Scientist: What surface of the target, an antirestriction protein from Vibrio, does this antibody Fv cover?

Colleague: The heavy chain sits over a short strand with an exposed tryptophan and the loop leading into it. The light chain lies mostly across neighboring helices, which offer both hydrophobic and charged side chains. The structures and binding effects here all come from a model, and none is an experimental finding.

Scientist: Here are the sequences, numbered sequentially along each chain and not by an antibody scheme.

Target: MIVPSKDRLDFLPSMCGTKKSNFNLFEANLYRLAENKITGYSGSYWEFCKHETSIGTAYWLYPNLGDVELTQADNWFHEVVKDETAGIALSLMMLNLFIWYWHDKQDSELQRHYQNRYDALREYALTRSDADTIFRFLD

Starting binder: VH: EVQLVESGGGLVQPGGSLRLSCAASGFTISDLPMHWVRQAPGKGLEWVAATNPERDETTYADSVKGRFTISADTSKNTAYLQMNSLRAEDTAVYYCARNRDSSGTALAYWGQGTLVTVSS VL: DIQMTQSPSSLSASVGDRVTITCRASQSSNFSVAWYQQKPGKAPKLLIYSIDRLQSGVPSRFSGSRSGTDFTLTISSLQPEDFATYYCQQKTFPITFGQGTKVEIK

Here is the predicted structure of the unmutated complex.
């Protein structure tokens, strides 16, 4: 479900926790990841999305670009995908990187927070018709 | 149905060369990435090299870079590993393996392996 | 290069036991782990790809999971044919494997 514009200011605090430095870091790194993984990316309006699962709320973002060329040199992924497909894949990648980041900082609470967000989004992603594409990117 | 058959292993002296072959059947070798993985006697698995013939890309483990070359011949449906400047530590069973899918690196199909012994 | 550290290096178990093997990556990776079974004198066999997805033809007693930075292979009820060595694989080039876990009869 796309989050209404009146609720957009609350989205990143809900996804990443309320500490401003933390959710700003997440957002900045997600956009940098998009520059790396989406061919020709030069910025976009991003949709904020959530979906309730049995293990918590799944949160993700996607660039409102329509079809994009998504690449992962590390495993030879190179496909044109829908923008939301790319967004879910990049959100999962970013959530995983933040699990590692807070593990390395020895902050078990934030590590657990991002683990919970990762698990919920992964559960949702597995229910989607494009699940195979998402997990071929992440594989 | 999908089968990979390695050949070309044997005894070779240090500094020598050997070419391994991996004959593929049940699929077209240019459709999916191919890998070589080796296992020294009594040891674990070590990835050696991979090729994606469709993308004309190759990648190597640091331990073999500059000495080994992976390639594929689509007309013979065969992958190769050219091994030069062989060392004792290259002694292993060499497996060829095929990617599960066009991307990712999970190895769904394996050959039986061919033994390479590098010894004086 | 990412190292994969498996634990335990070996274990003894009886038929019917629940067996858990853990694999830890030395640093951040692109999130995918595969698990292989190898019997003596045979090539490895893919069991699990993409952390928790079961390869076709693999019994449902095998499962994969992730908790934090740890990846786990679980055999819910060990069978006689499951006595083997198990390897995890991280999937970013250059590909690396764990050192292996040997599962032995009690």
């Amino acid at each position: 479900m796309i989050v209404p514009s009146k609720d957009r200011l609350d989205f990143l605090p809900s996804m990443c926790g309320t500490k401003k430095s933390n959710f700003n870091l997440f957002e900045a790194n997600l956009y940098r990841l998009a520059e790396n993984k989406i061919t020709g990316y030069s910025g976009s309006y991003w949709e904020f999305c959530k979906h309730e699962t049995s293990i918590g709320t799944a949160y993700w973002l996607y660039p409102n670009l329509g079809d994009v060329e998504l690449t992962q040199a590390d495993n030879w992924f190179h496909e044109v995908v829908k923008d939301e497909t790319a967004g879910i894949a990049l959100s999962l990648m970013m959530l995983n990187l933040f699990i590692w980041y807070w593990h390395d900082k020895q902050d078990s609470e934030l590590q657990r927070h991002y683990q919970n967000r990762y698990d919920a989004l992964r559960e949702y992603a597995l229910t989607r018709s494009d699940a195979d594409t998402i997990f071929r990117f992440l594989d | 149905e999908v089968q990979l058959v390695e050949s070309g292993g044997g005894l070779v002296q240090p500094g020598g060369s050997l070419r391994l072959s991996c004959a593929a059947s049940g699929f077209t070798i240019s459709d999916l990435p191919m890998h070589w993985v080796r296992q020294a006697p009594g040891k674990g698995l070590e990835w050696v090299a991979a090729t994606n013939p469709e993308r004309d890309e190759t990648t190597y483990a640091d331990s073999v870079k500059g000495r080994f070359t992976i390639s594929a011949d689509t007309s013979k449906n065969t992958a190769y590993l050219q091994m030069n400047s062989l060392r004792a530590e290259d002694t292993a069973v060499y497996y060829c393996a095929r990617n599960r899918d066009s991307s990712g690196t999970a190895l769904a199909y394996w050959g039986q392996g061919t033994l390479v012994t590098v010894s004086s | 290069d990412i190292q994969m550290t498996q634990s335990p290096s070996s274990l003894s178990a009886s038929v019917g036991d629940r067996v858990t093997i853990t694999c830890r990556a030395s640093q951040s990776s692109n999130f995918s782990v595969a698990w292989y079974q190898q019997k003596p004198g045979k090539a490895p066999k893919l069991l699990i790809y993409s952390i928790d997805r079961l390869q076709s033809g693999v019994p449902s007693r095998f499962s994969g999971s992730r908790s934090g930075t740890d990846f786990t292979l679980t055999i819910s009820s060990l069978q006689p044919e499951d006595f083997a060595t198990y390897y995890c694989q991280q999937k970013t080039f250059p590909i690396t494997f764990g050192q292996g876990t040997k599962v032995e009869i009690k």

What happens with heavy R55Y + light F93W?

Colleague: Predicted binding is about the same. In CDR-H2, R55 lies against target W76 and H78 and hydrogen-bonds to H78, whereas tyrosine keeps only the packing with H78. In CDR-L3, tryptophan preserves the contacts of F93 with target D74 and W76 and adds a hydrogen bond to the D74 backbone. Loss and gain may cancel, and the starting design remains the parent sequence.

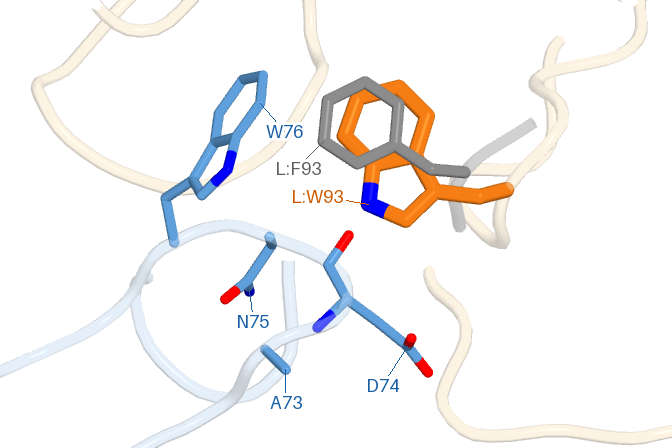
Light F93W beside target D74 and W76, with the old side chain gray, the new one orange and target residues blue. Only one of the repeated predictions is pictured each time, with dashes for its possible hydrogen bonds; only those that persist from model to model count as bonds in the text.

Scientist: And heavy T59Y + heavy S102N?

Colleague: The model sees no real change. Position 59 in CDR-H2 rests against target W76 with either side chain, and position 102 in CDR-H3 only grazes W76 and R136 either way. Nearby, heavy R55 loses its hold on H78, and heavy S103 its hydrogen bond to the R136 backbone. Neither substitution is kept.

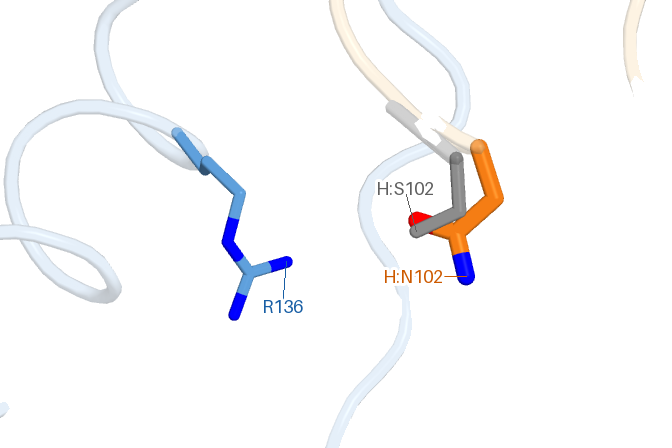
Heavy S102N with target R136.

Scientist: What about light S28I, in CDR-L1?

Colleague: It performs about as well as the parent sequence in silico. Serine already touches target W100, and isoleucine reaches L97 too. That extra hydrophobic contact apparently adds little, so serine stays.

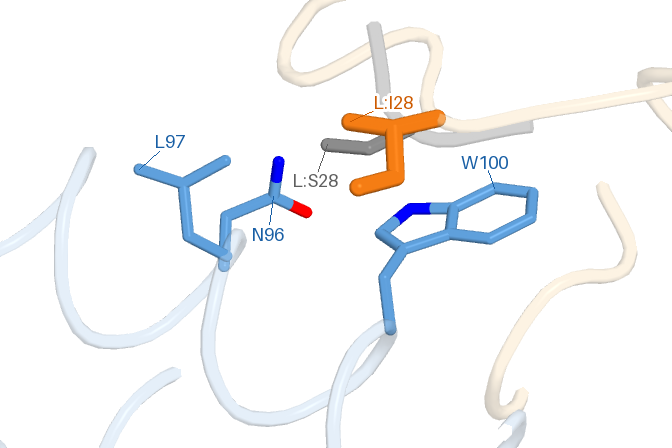
Light S28I with target N96, L97 and W100.

Scientist: Light D52T, in CDR-L2?

Colleague: That variant is predicted to bind more tightly. The aspartate's salt bridge with target R122 becomes a hydrogen bond from threonine. A charged group is costly to strip of water, so a neutral partner may serve this arginine better. The variant becomes the parent sequence.

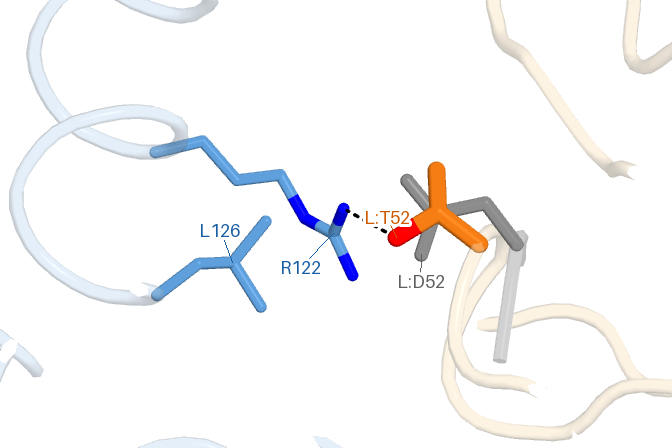
Light D52T with target R122 and L126.

Scientist: How does light T52D + light F93I compare?

Colleague: It is a poorer predicted binder. The salt bridge with target R122 returns, while isoleucine at 93 keeps contact with W76 but loses D74. Heavy H35 also comes against W76. Undoing the threonine plausibly explains the decline, though the isoleucine's share is unknown. Both are dropped.

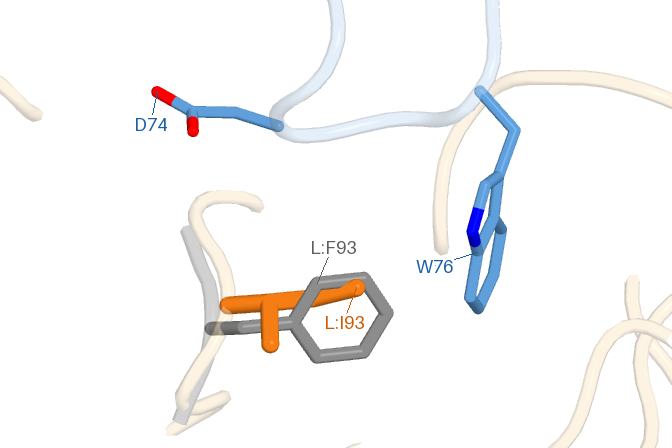
Light F93I with target D74 and W76.

Scientist: Take heavy S103Y + light K91R.

Colleague: The pair is expected to reduce affinity. In CDR-H3, S103 touches target F77 and hydrogen-bonds to the R136 backbone. Tyrosine gives up that bond, spreads over W76, F77, E79 and R136, and bonds to E79. In CDR-L3, arginine keeps the lysine's contact with D139 and adds hydrogen bonds to the backbone of L138 and D139. Heavy D101, however, loses its packing against R136. The bulkier residues may disturb the fit despite their added contacts, and the parent sequence stands.

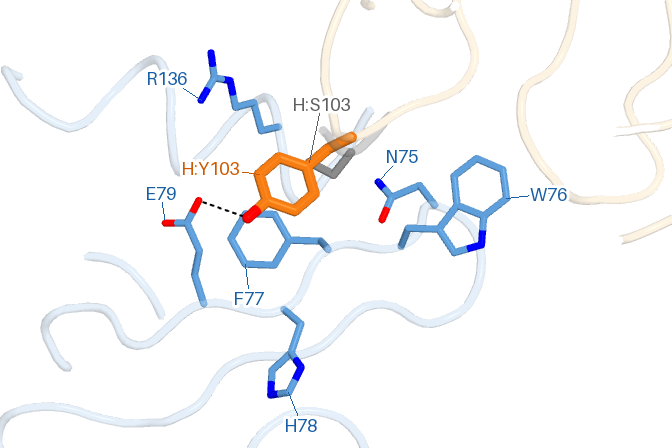
Heavy S103Y with target W76, F77, E79 and R136.

Scientist: What does light Y49K + light R53Y do?

Colleague: It underperforms by a wide margin in silico. Framework position 49 only brushes the target with either residue. In the parent sequence, R53 of CDR-L2 lies along target L126 and F135 and forms a salt bridge with D132, but tyrosine retains only L126. Heavy R100 pairs with D132 instead, and other heavy-chain contacts appear, without rescuing the variant. I suspect the loss of arginine's long chain and charged tip, though the lysine could contribute. Neither is retained.

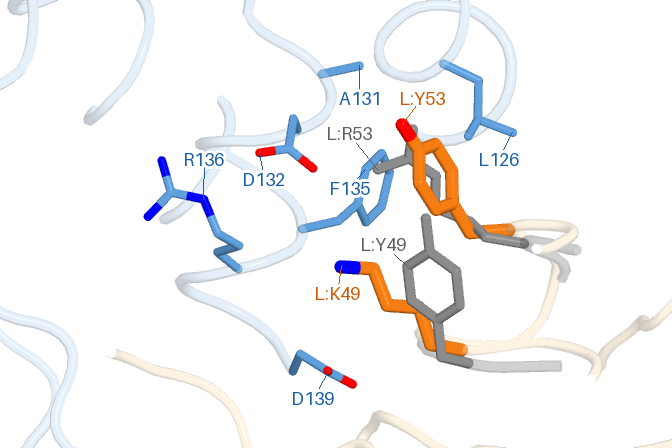
Light R53Y + light Y49K with target L126, D132, F135 and D139.

Scientist: And heavy P33D + light F93I?

Colleague: By the model, this variant is far less likely to bind. P33 in CDR-H1 and light F93 both touch target W76 in the parent sequence, but the variant cannot be placed reliably, so its contacts are unknown. Swapping proline's nonpolar ring for a charge beside tryptophan is a plausible cause, although it is not tested alone. The pair is discarded.

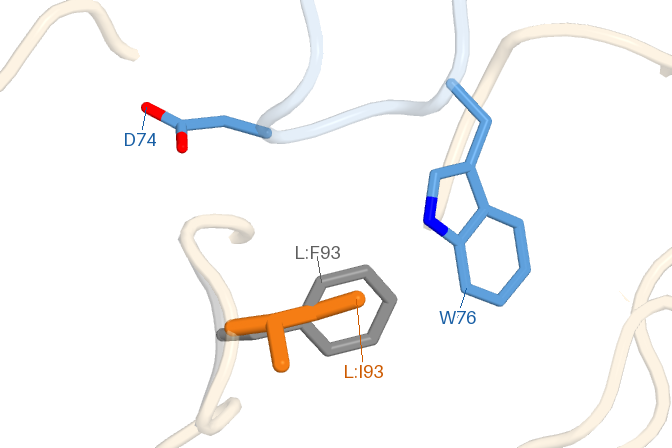
Light F93I with target D74 and W76.

Scientist: Light I51N, in CDR-L2?

Colleague: It is predicted to bind much more weakly. Isoleucine rests against target R122, whereas asparagine only skims R122 and Y118. A new backbone hydrogen bond from light N30 to W100 does not compensate. The hydrophobic side chain probably supports the arginine's aliphatic stem or the shape of its own loop, and it stays.

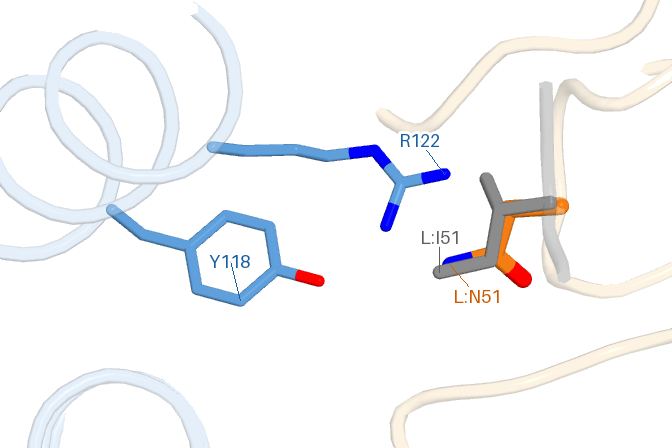
Light I51N with target Y118 and R122.

Scientist: What about heavy T105I + light S28G?

Colleague: This one outperforms the parent sequence in silico. In CDR-H3, T105 has no stable contact, while isoleucine settles against target N75 and W76 and forms a backbone-to-backbone hydrogen bond with D139. Heavy S103 gains a hydrogen bond to R136. Glycine at light 28 largely withdraws from W100. The isoleucine looks the likelier contributor, but glycine could help its loop adjust. Both are carried forward.

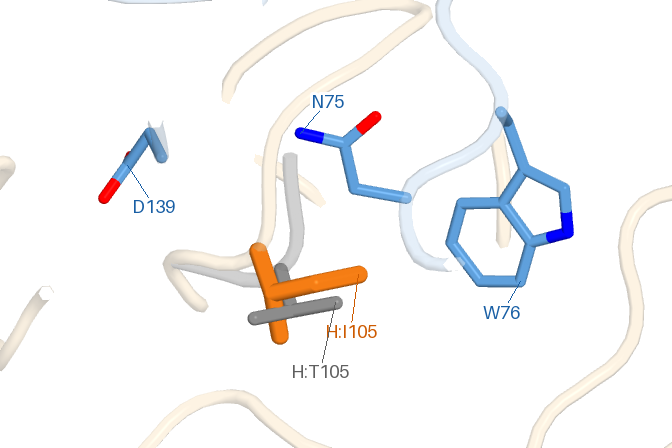
Heavy T105I with target N75, W76 and D139.

Scientist: Light Y49V, in the framework?

Colleague: Expected affinity is essentially unchanged. Both residues make only glancing contact with target D139. Neighboring light S50 picks up F135 and trades its backbone hydrogen bond to D139 for one from its side chain. The aromatic ring seems dispensable, but the parent sequence keeps it.

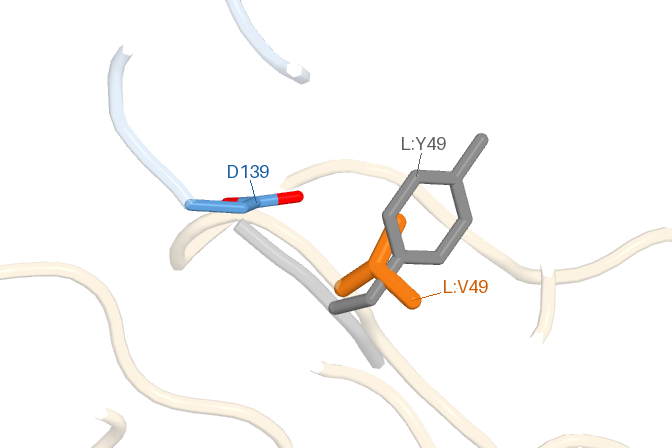
Light Y49V with target D139.

Scientist: Heavy E57F, in CDR-H2?

Colleague: It is neither a better nor a poorer predicted binder. Glutamate's hydrogen bond to target W76 gives way to aromatic packing, while heavy A50 loses contact with W76 and heavy R55 its packing with H78. That looks like an even trade, and glutamate remains.

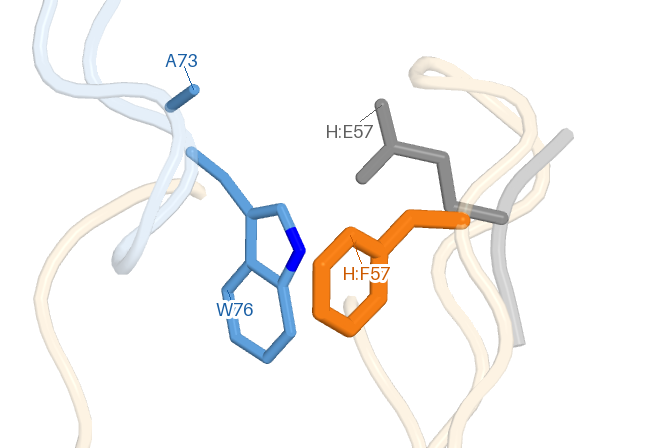
Heavy E57F with target A73 and W76.

Scientist: How about heavy R55K + heavy S103R?

Colleague: Those are expected to reduce affinity sharply. R55 hydrogen-bonds to target H78 and the W76 backbone, and lysine hardly reaches either. Arginine at 103 loses the serine's contact with F77 and its bond to R136. Heavy G104 and I105 also let go of N75, and I105 of W76, although heavy E57 gains packing there. Since tyrosine at 55 is tolerated in an earlier pair, I suspect a large positive residue near R136 dislodges CDR-H3, but the effects cannot be separated. Neither is adopted.

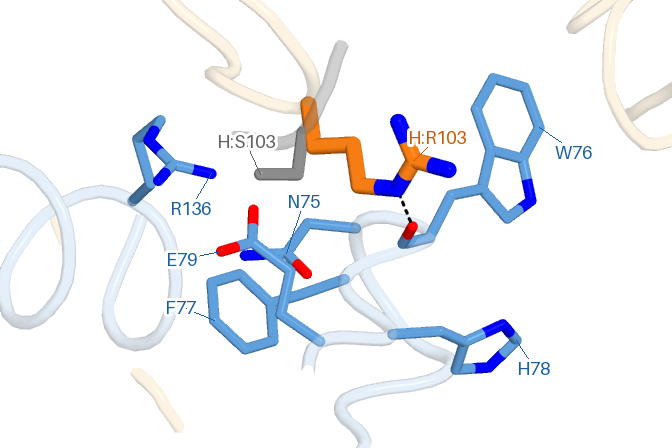
Heavy S103R with target N75, W76, F77 and R136.

Scientist: And light N30I + light F93N?

Colleague: That is a better predicted binder. In CDR-L1, N30 only grazes target L138, whereas isoleucine lies against W100 and hydrogen-bonds through its backbone to N96 and W100. Asparagine at 93 gives up steady contact with D74 and W76. Elsewhere, light F31 gains L97 and heavy R55 bonds to the H78 backbone, while light A25 and S32 lose packing with W100 and D139, respectively. A better-seated CDR-L1 may outweigh those losses, though neither substitution is isolated. Both are kept.

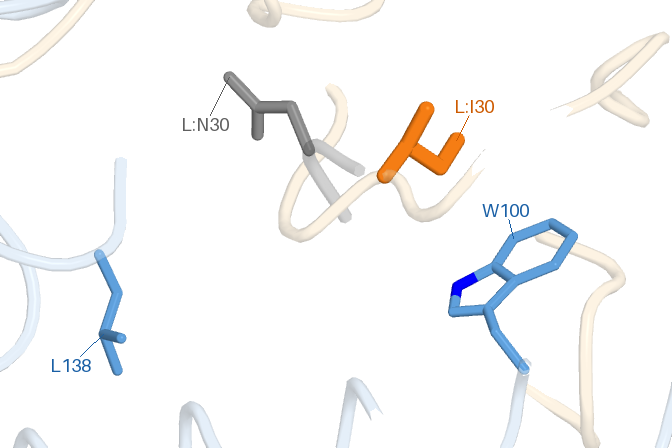
Light N30I with target W100 and L138.

Scientist: Which design comes out best overall?

Colleague: This last variant, carrying heavy T105I + light S28G + light N30I + light D52T + light F93N. It is a far better predicted binder than the start, with a confidently modelled interface.

Final binder: VH: EVQLVESGGGLVQPGGSLRLSCAASGFTISDLPMHWVRQAPGKGLEWVAATNPERDETTYADSVKGRFTISADTSKNTAYLQMNSLRAEDTAVYYCARNRDSSGIALAYWGQGTLVTVSS VL: DIQMTQSPSSLSASVGDRVTITCRASQGSIFSVAWYQQKPGKAPKLLIYSITRLQSGVPSRFSGSRSGTDFTLTISSLQPEDFATYYCQQKTNPITFGQGTKVEIK

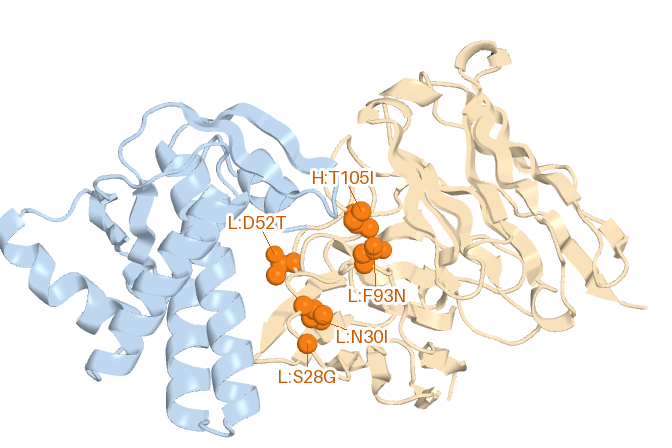
The whole final complex, with the target pale blue, the binder pale orange and side chains that differ from the start as orange spheres.

Scientist: So what does this target want from a binder?

Colleague: The predictions favor a largely nonpolar cradle for target W76, including heavy P33, A50 and I105, with a small polar residue at heavy 103 beside F77 and R136. On the helices, they favor hydrophobic light I30 and F31 against target M93, L97 and W100. Near target R122, they prefer isoleucine at light 51 and neutral threonine at light 52, the preferences best supported by single substitutions. Charge appears useful where light R53 meets D132, light K91 meets D139 and heavy D101 meets R136.

The model argues against asparagine at light 51 and aspartate at light 52. Less certainly, because those substitutions come in pairs, it disfavors charge at heavy 33, bulk at heavy 103 and losing light R53. Larger hydrophobic residues at light 28 or heavy 57 bring no predicted gain on their own.